User: This site on a bacterial inorganic diphosphatase mixes exposed aromatic and aliphatic side chains with charges of both signs. How can a nanobody cover the greasy parts while satisfying the polar groups among them?

Target: MKPDLTSFLGQTVRVIVDRPLGSVHPRHADLVYPVNYGEVPGTVSGDGQPIDAYLLGWDVPMSGAEGVATAVIVRLDDREDKLAVVPPGSHWPDEEIMKAVWFQERYFRVRLLR

Starting nanobody: QVQLVESGGGLVQPGGSLRLSCAASGFDVEDYQIYWVRQPPGKGLEWVSGIMWEAGFKIYADSVEGRFTIIRDNDKKMVYLQMTSLKTEDTAVYYCAKGDQMYREDESFYEGQGTQVTVSS

Predicted structure:
Amino acid sequence: MKPDLTSFLGQTVRVIVDRPLGSVHPRHADLVYPVNYGEVPGTVSGDGQPIDAYLLGWDVPMSGAEGVATAVIVRLDDREDKLAVVPPGSHWPDEEIMKAVWFQERYFRVRLLR
Amino acid sequence: QVQLVESGGGLVQPGGSLRLSCAASGFDVEDYQIYWVRQPPGKGLEWVSGIMWEAGFKIYADSVEGRFTIIRDNDKKMVYLQMTSLKTEDTAVYYCAKGDQMYREDESFYEGQGTQVTVSS
């Protein structure tokens, strides 16, 4: 059973980046992160680790940022859902979110929740 | 058995159109992310377009956005790629794929024959 992430929607969250934009996945050399990807400290996801989050809208490698959790990326075939975190006041339609995360999420059965 | 079969490629002049077909068997196309990749001559695979299983959102690489349309027909178990305003850069073998974590680990992963698209004068 995985936690319900919808309580984060609309909230400001802090993300610590562990896969900066442009970095290569340690086990999949063909996977280059086109966005900053990291975790929300002080949280617990379905695997017992902090919740993972995409930072969308920062176009340079980052060590971290605060942003608004605008969507939950639900993976129906995985134990972990993810957050999409964007700069405050920015507008991110579902299609733009999915385009930004498609590099990784195309391999899962995915639903966006807003 | 799960199978995806591509067809509809051919030789076309720049500015022309083609529609590629992807016939699925062994699964329902509405239950998976489905996407197109292509392999230009002498180059690696590049992602082209995808469609979300539930919401049906369509997603395109920047190089094809506005020119290509992905279409899903659940009743016929078909996915199509409607290509217009074709350029010589679109010359490639095109493959369709079902979203599956296994494919992340296999560089030669999309084992169908693909369908050749050649755009030249």

Advisor: We can compare each swap with the baseline, the best design so far. All structures here are modelled, so every effect on binding is a prediction rather than a measurement. Numbering is sequential along each chain, with no antibody scheme.

User: Tag the binder swap W53V as better, worse or a tie.

Advisor: Predicted worse. Binder W53 lies against target L76, R109 and V110 and hydrogen-bonds to the V110 backbone. Valine has neither that reach nor a side-chain donor, and the design finds no reliable pose.

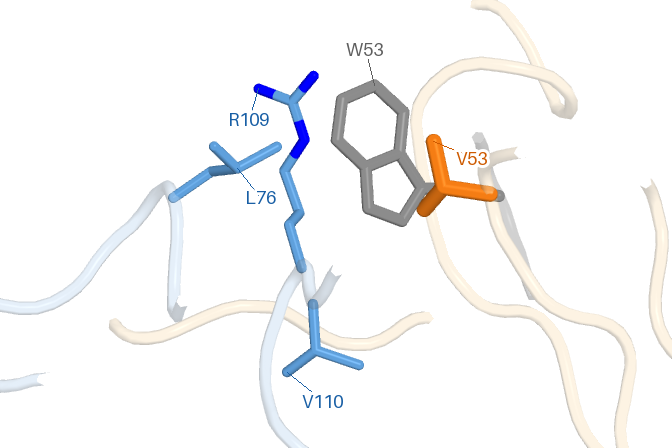
W53V is shown with the old side chain gray, the new one orange, and target L76, R109 and V110 blue. In every panel, a dashed line is a polar contact in that particular model; the text follows the consensus of the predictions, so the two can differ.

User: How does F57N affect affinity?

Advisor: Predicted affinity decreases. Binder F57 rests on the target helix at D94 and E95. With asparagine the binder's placement is uncertain, perhaps because a small amide cannot replace the ring's surface.

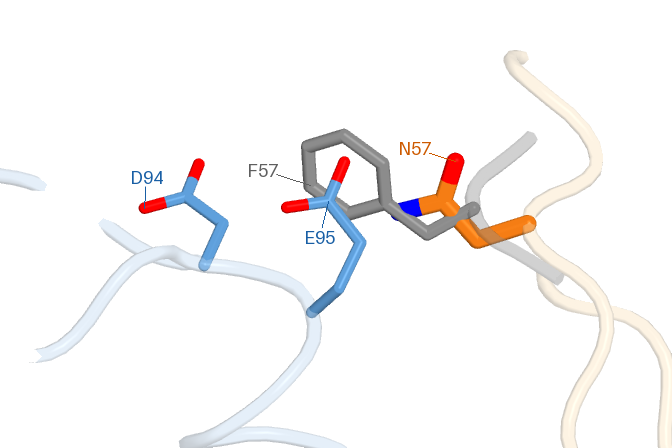
F57N is shown beside target D94 and E95.

User: Rate W53A for binding.

Advisor: Harmful, by prediction. Alanine removes the whole indole that meets target L76, R109 and V110, and no convincing complex emerges.

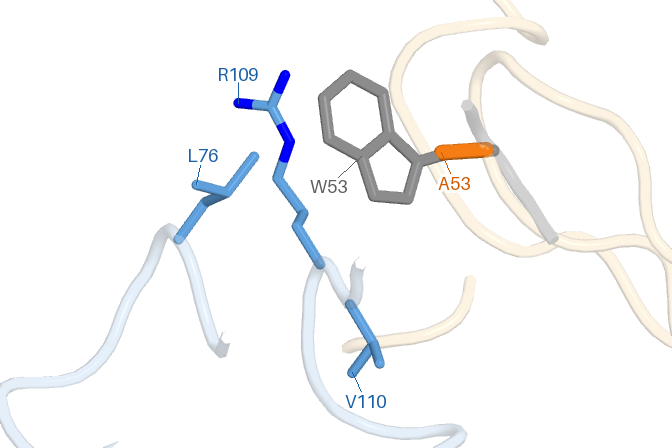
W53A is laid onto the earlier pose, with target L76, R109 and V110.

User: Categorise W53E.

Advisor: Computed to be affinity-reducing. Glutamate could in principle pair with target R109, but no dependable pose supports that. Together with valine and alanine, it suggests this spot needs tryptophan's broad face, its hydrogen bond, or both.

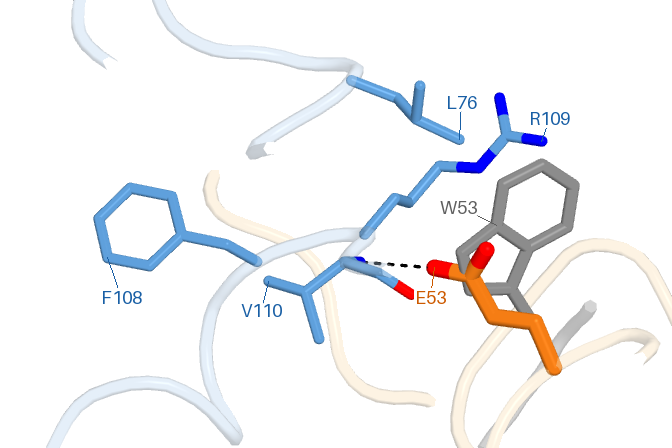
W53E appears among target L76, F108, R109 and V110.

User: Does M102G send binding up, down or flat?

Advisor: Up, in the prediction. Binder M102 has no consistent target contact, whereas G102 forms a backbone-to-backbone hydrogen bond with target Y107. Binder Q101 gains a backbone hydrogen bond with target D77, although binder D100 also comes near that like charge. Glycine's flexibility probably lets the loop settle closer. This design becomes the baseline.

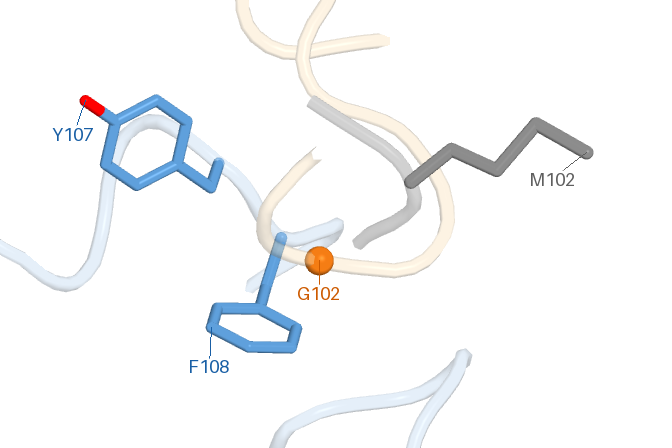
M102G is shown by target Y107 and F108, with the old binder laid onto the new pose.

User: Is Y32T favourable?

Advisor: No, it is predicted to be strongly unfavourable. Binder Y32 leans on target R109, and aromatic rings suit arginine's flat, charged group. Threonine is probably too short to substitute, and the docking becomes uncertain.

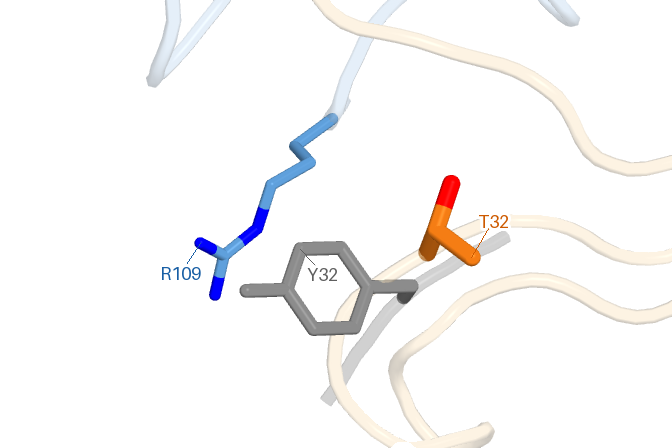
Y32T appears next to target R109.

User: Better, worse or a tie for G50S?

Advisor: Predicted far worse. Binder G50 only grazes target W102, yet serine leaves no trustworthy pose. Having no side chain here may be what makes room for the target's indole.

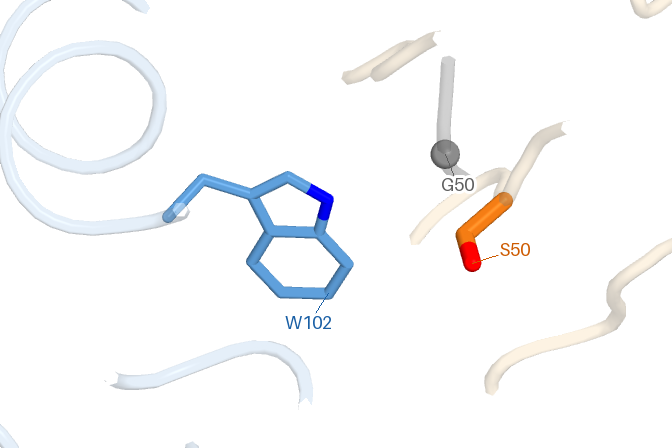
G50S is shown facing target W102.

User: Evaluate the effect of M52L on affinity.

Advisor: Modelled affinity decreases. Binder M52 touches target M98, V110 and R111, while leucine keeps only M98. Its shorter, branched shape seems unable to span from the target's helix to its strand.

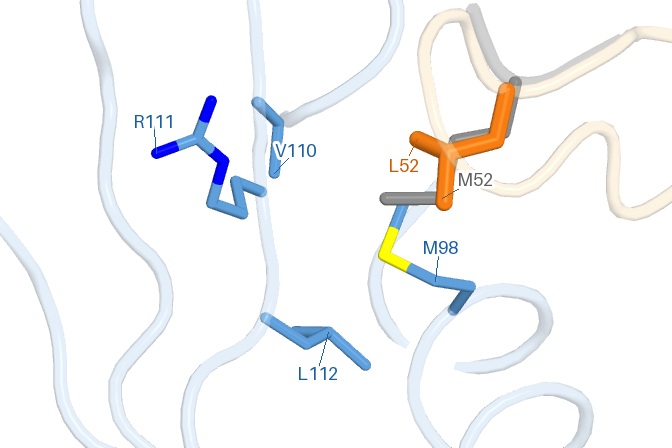
M52L appears with target M98, V110, R111 and L112.

User: How would you rate F57Y?

Advisor: Neutral, by prediction. Tyrosine preserves the packing against target D94 and E95 and adds a hydrogen bond to D94. That bond may merely replace one with water. The baseline keeps phenylalanine.

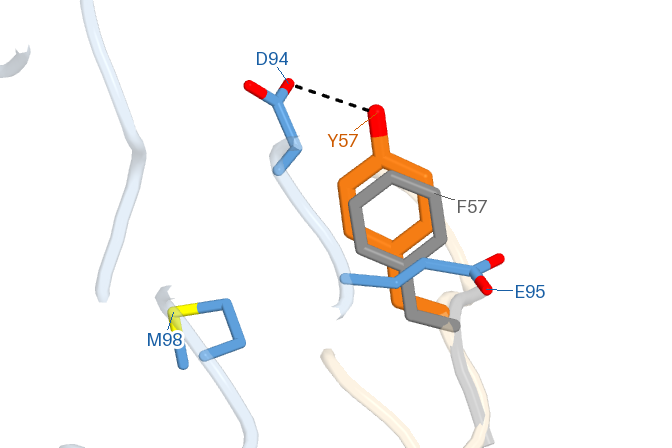
F57Y is shown against target D94, E95 and M98.

User: Categorise F57N on this baseline.

Advisor: Sharply affinity-reducing, as computed. The ring that covers target D94 and E95 is gone, and no clear pose remains. Since tyrosine is tolerated, the trouble is probably lost aromatic surface more than added polarity.

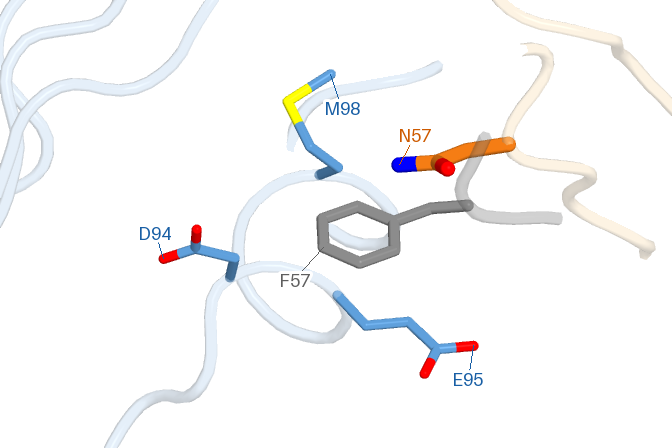
F57N appears with target D94, E95 and M98.

User: Up, down or flat for M52F?

Advisor: Predicted flat. Phenylalanine reaches target M98 and V110 but not R111. Binder D62 loses its salt bridge to target K99, and binder Y103 leaves target H28 and Y107. Keeping the V110 contact may be what separates it from leucine. Methionine stays.

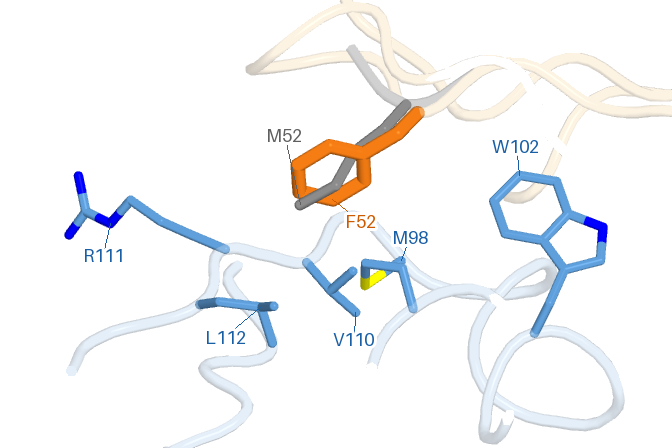
M52F is shown among target M98, W102, V110, R111 and L112.

User: Is Y35D a favourable change?

Advisor: It is predicted to be neither favourable nor harmful. Binder Y35 packs against target W102, R106 and Y107. Aspartate keeps contact with R106, adds a salt bridge to it and hydrogen-bonds to W102. Binder M52 also picks up target W102, while binder Y103 loses target H28 and Y107. Polar gains may offset lost packing, and the swap is not carried forward.

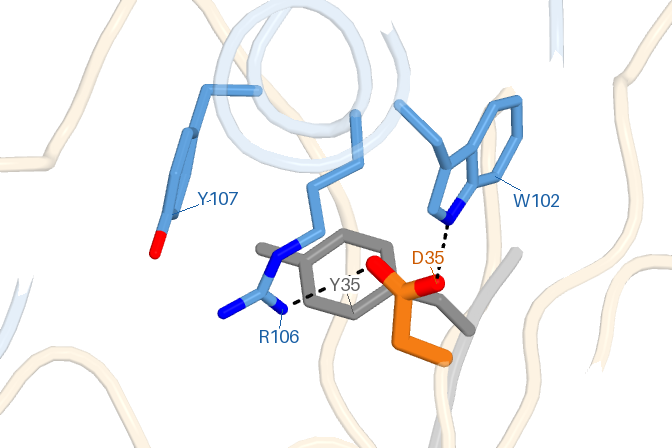
Y35D appears beside target W102, R106 and Y107.

User: Which tag fits Y103S?

Advisor: A predicted tie. Binder Y103 sits against target H28 and Y107, whereas serine only brushes Y107. Binder R104 now meets that target ring, which may compensate. The baseline is unchanged.

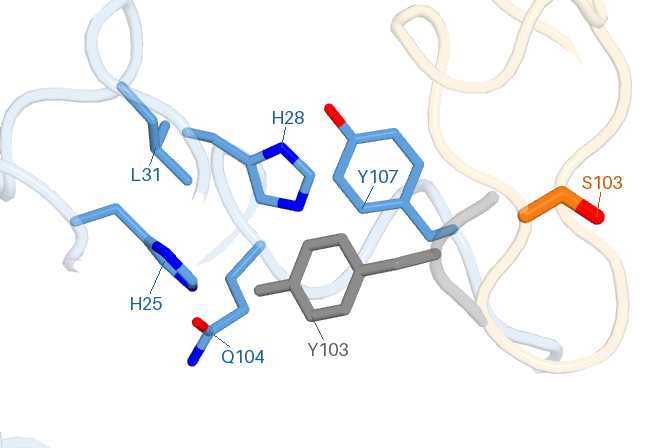
Y103S is shown with target H25, H28, L31, Q104 and Y107.

User: What does Q101G do to affinity?

Advisor: Predicted affinity increases. Binder position 101 trades its backbone hydrogen bond with target D77 for one with the backbone of target Y107, taking over from binder G102. Binder Y103 gains packing with target F108, binder R104 meets target Y107, and binder D100 no longer crowds target D77. A second glycine plausibly lets the loop fit with less charge repulsion. The baseline now carries both glycines.

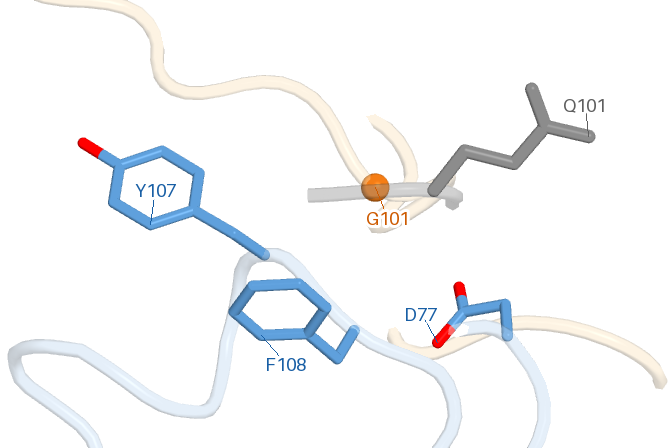
Q101G appears near target D77, Y107 and F108.

User: Rate M52G.

Advisor: Expected to be very harmful. Methionine's contacts with target M98, V110 and R111 give way to a glancing touch on W102. Binder W53 and F57 gain packing with target V110 and M98 respectively, apparently too little to fill the gap. Binder Y35 and R104 also lose target Y107, and binder D62 loses target K99.

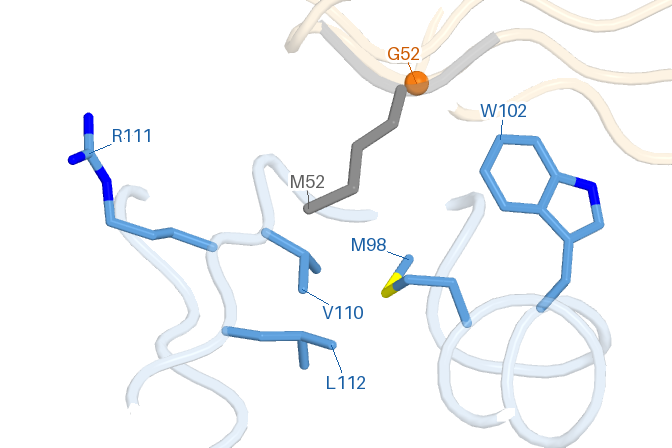
M52G is shown with target M98, W102, V110, R111 and L112.

User: Which category does G50F fall into?

Advisor: Strongly affinity-reducing, by prediction. A bulky ring replaces the glycine beside target W102, and the binder cannot be placed reliably. Serine fares similarly, so lack of space is the likely cause.

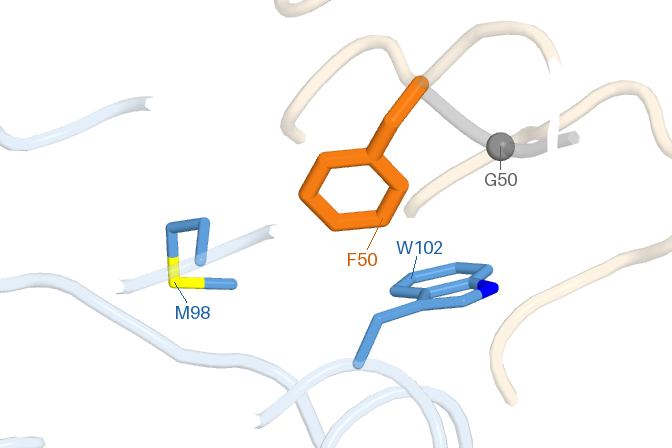
G50F appears beside target M98 and W102.

User: Is binding up, down or flat with A55R?

Advisor: Up, as modelled. Binder A55 makes no lasting contact, but arginine reaches target D94 to form a salt bridge, and binder F57 adds packing with target M98. A long, positive side chain appears to suit this acidic end of the helix. A55R joins the baseline.

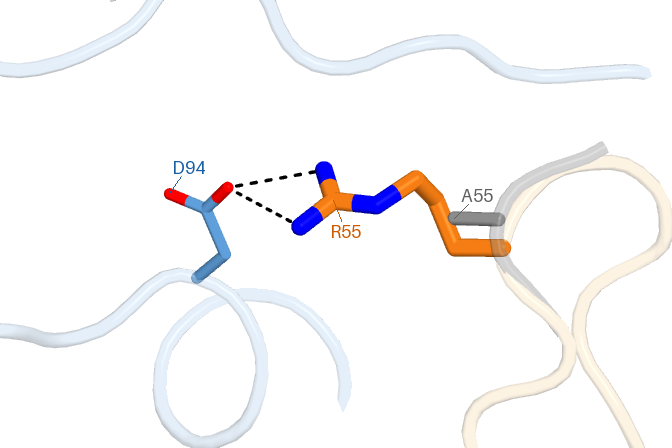
A55R is shown with target D94.

User: Would Q33N be favourable?

Advisor: Neutral, in the prediction. Binder Q33 rests against target W102 and R106 and hydrogen-bonds to the F108 backbone. Asparagine gives up the R106 packing but bonds to the backbones of target E105, R106 and F108. The exchange seems even, and glutamine stays.

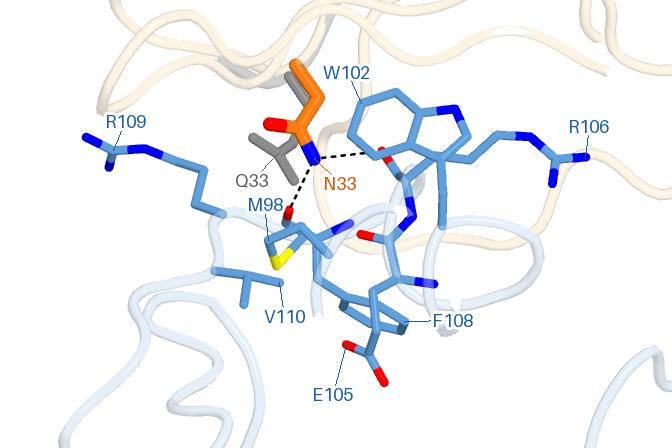
Q33N appears among target residues including W102, E105, R106 and F108.

User: With R55 in place, is F57N better, worse or a tie?

Advisor: Predicted far worse. Binder F57 now covers target D94, E95 and M98, and asparagine again yields no credible pose. The nearby arginine apparently cannot stand in for the ring.

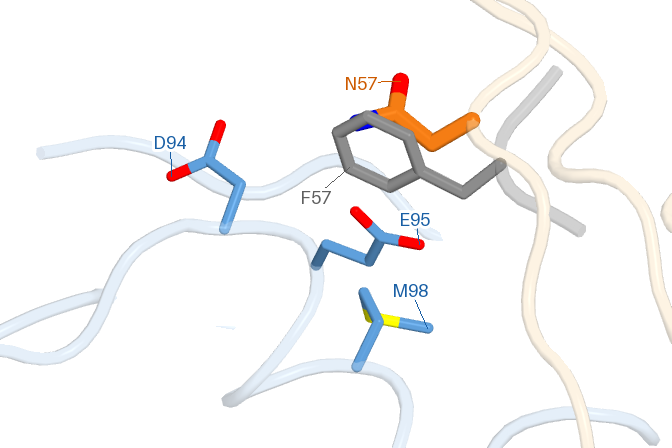
F57N is shown alongside target D94, E95 and M98.

User: Which design is best overall?

Advisor: The one carrying A55R, Q101G and M102G. It is predicted to bind far better than the start, with moderate confidence in its modelled interface.

Its sequence: QVQLVESGGGLVQPGGSLRLSCAASGFDVEDYQIYWVRQPPGKGLEWVSGIMWERGFKIYADSVEGRFTIIRDNDKKMVYLQMTSLKTEDTAVYYCAKGDGGYREDESFYEGQGTQVTVSS

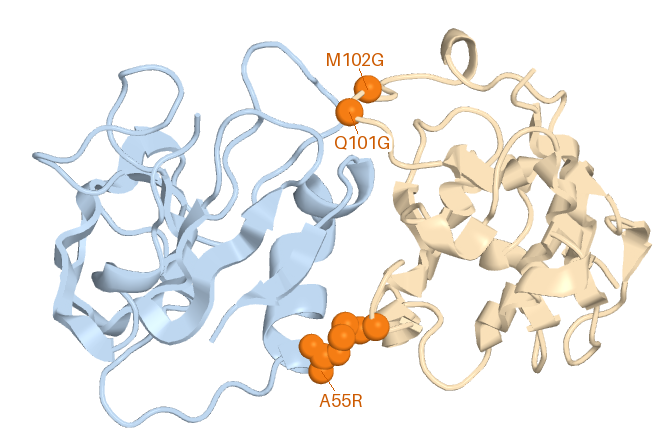
The final complex shows the target in pale blue and the binder in pale orange, with orange spheres marking A55R, Q101G and M102G.

User: What does this target want from a binder?

Advisor: The predictions favor broad packing across its helix and strand. On the binder, that means tryptophan at 53, an aromatic ring at 57, tyrosine at 32, and methionine or phenylalanine at 52. Binder W47 and I59 also meet target W102, though no swap tests them.

Around that core they favor complementary charges: binder R55 with target D94 and, judging from contacts alone, binder E54 with target R111 and binder D62 and E65 with target K99. They also favor glycines at binder 101 and 102, where the loop's backbone pairs with that of target Y107. Binder positions 33, 35 and 103 tolerate the polar swaps tried, but extra hydrogen bonds need not improve predicted binding.

They argue against adding a side chain at binder 50, putting leucine or glycine at 52, or removing the rings at 32, 53 and 57.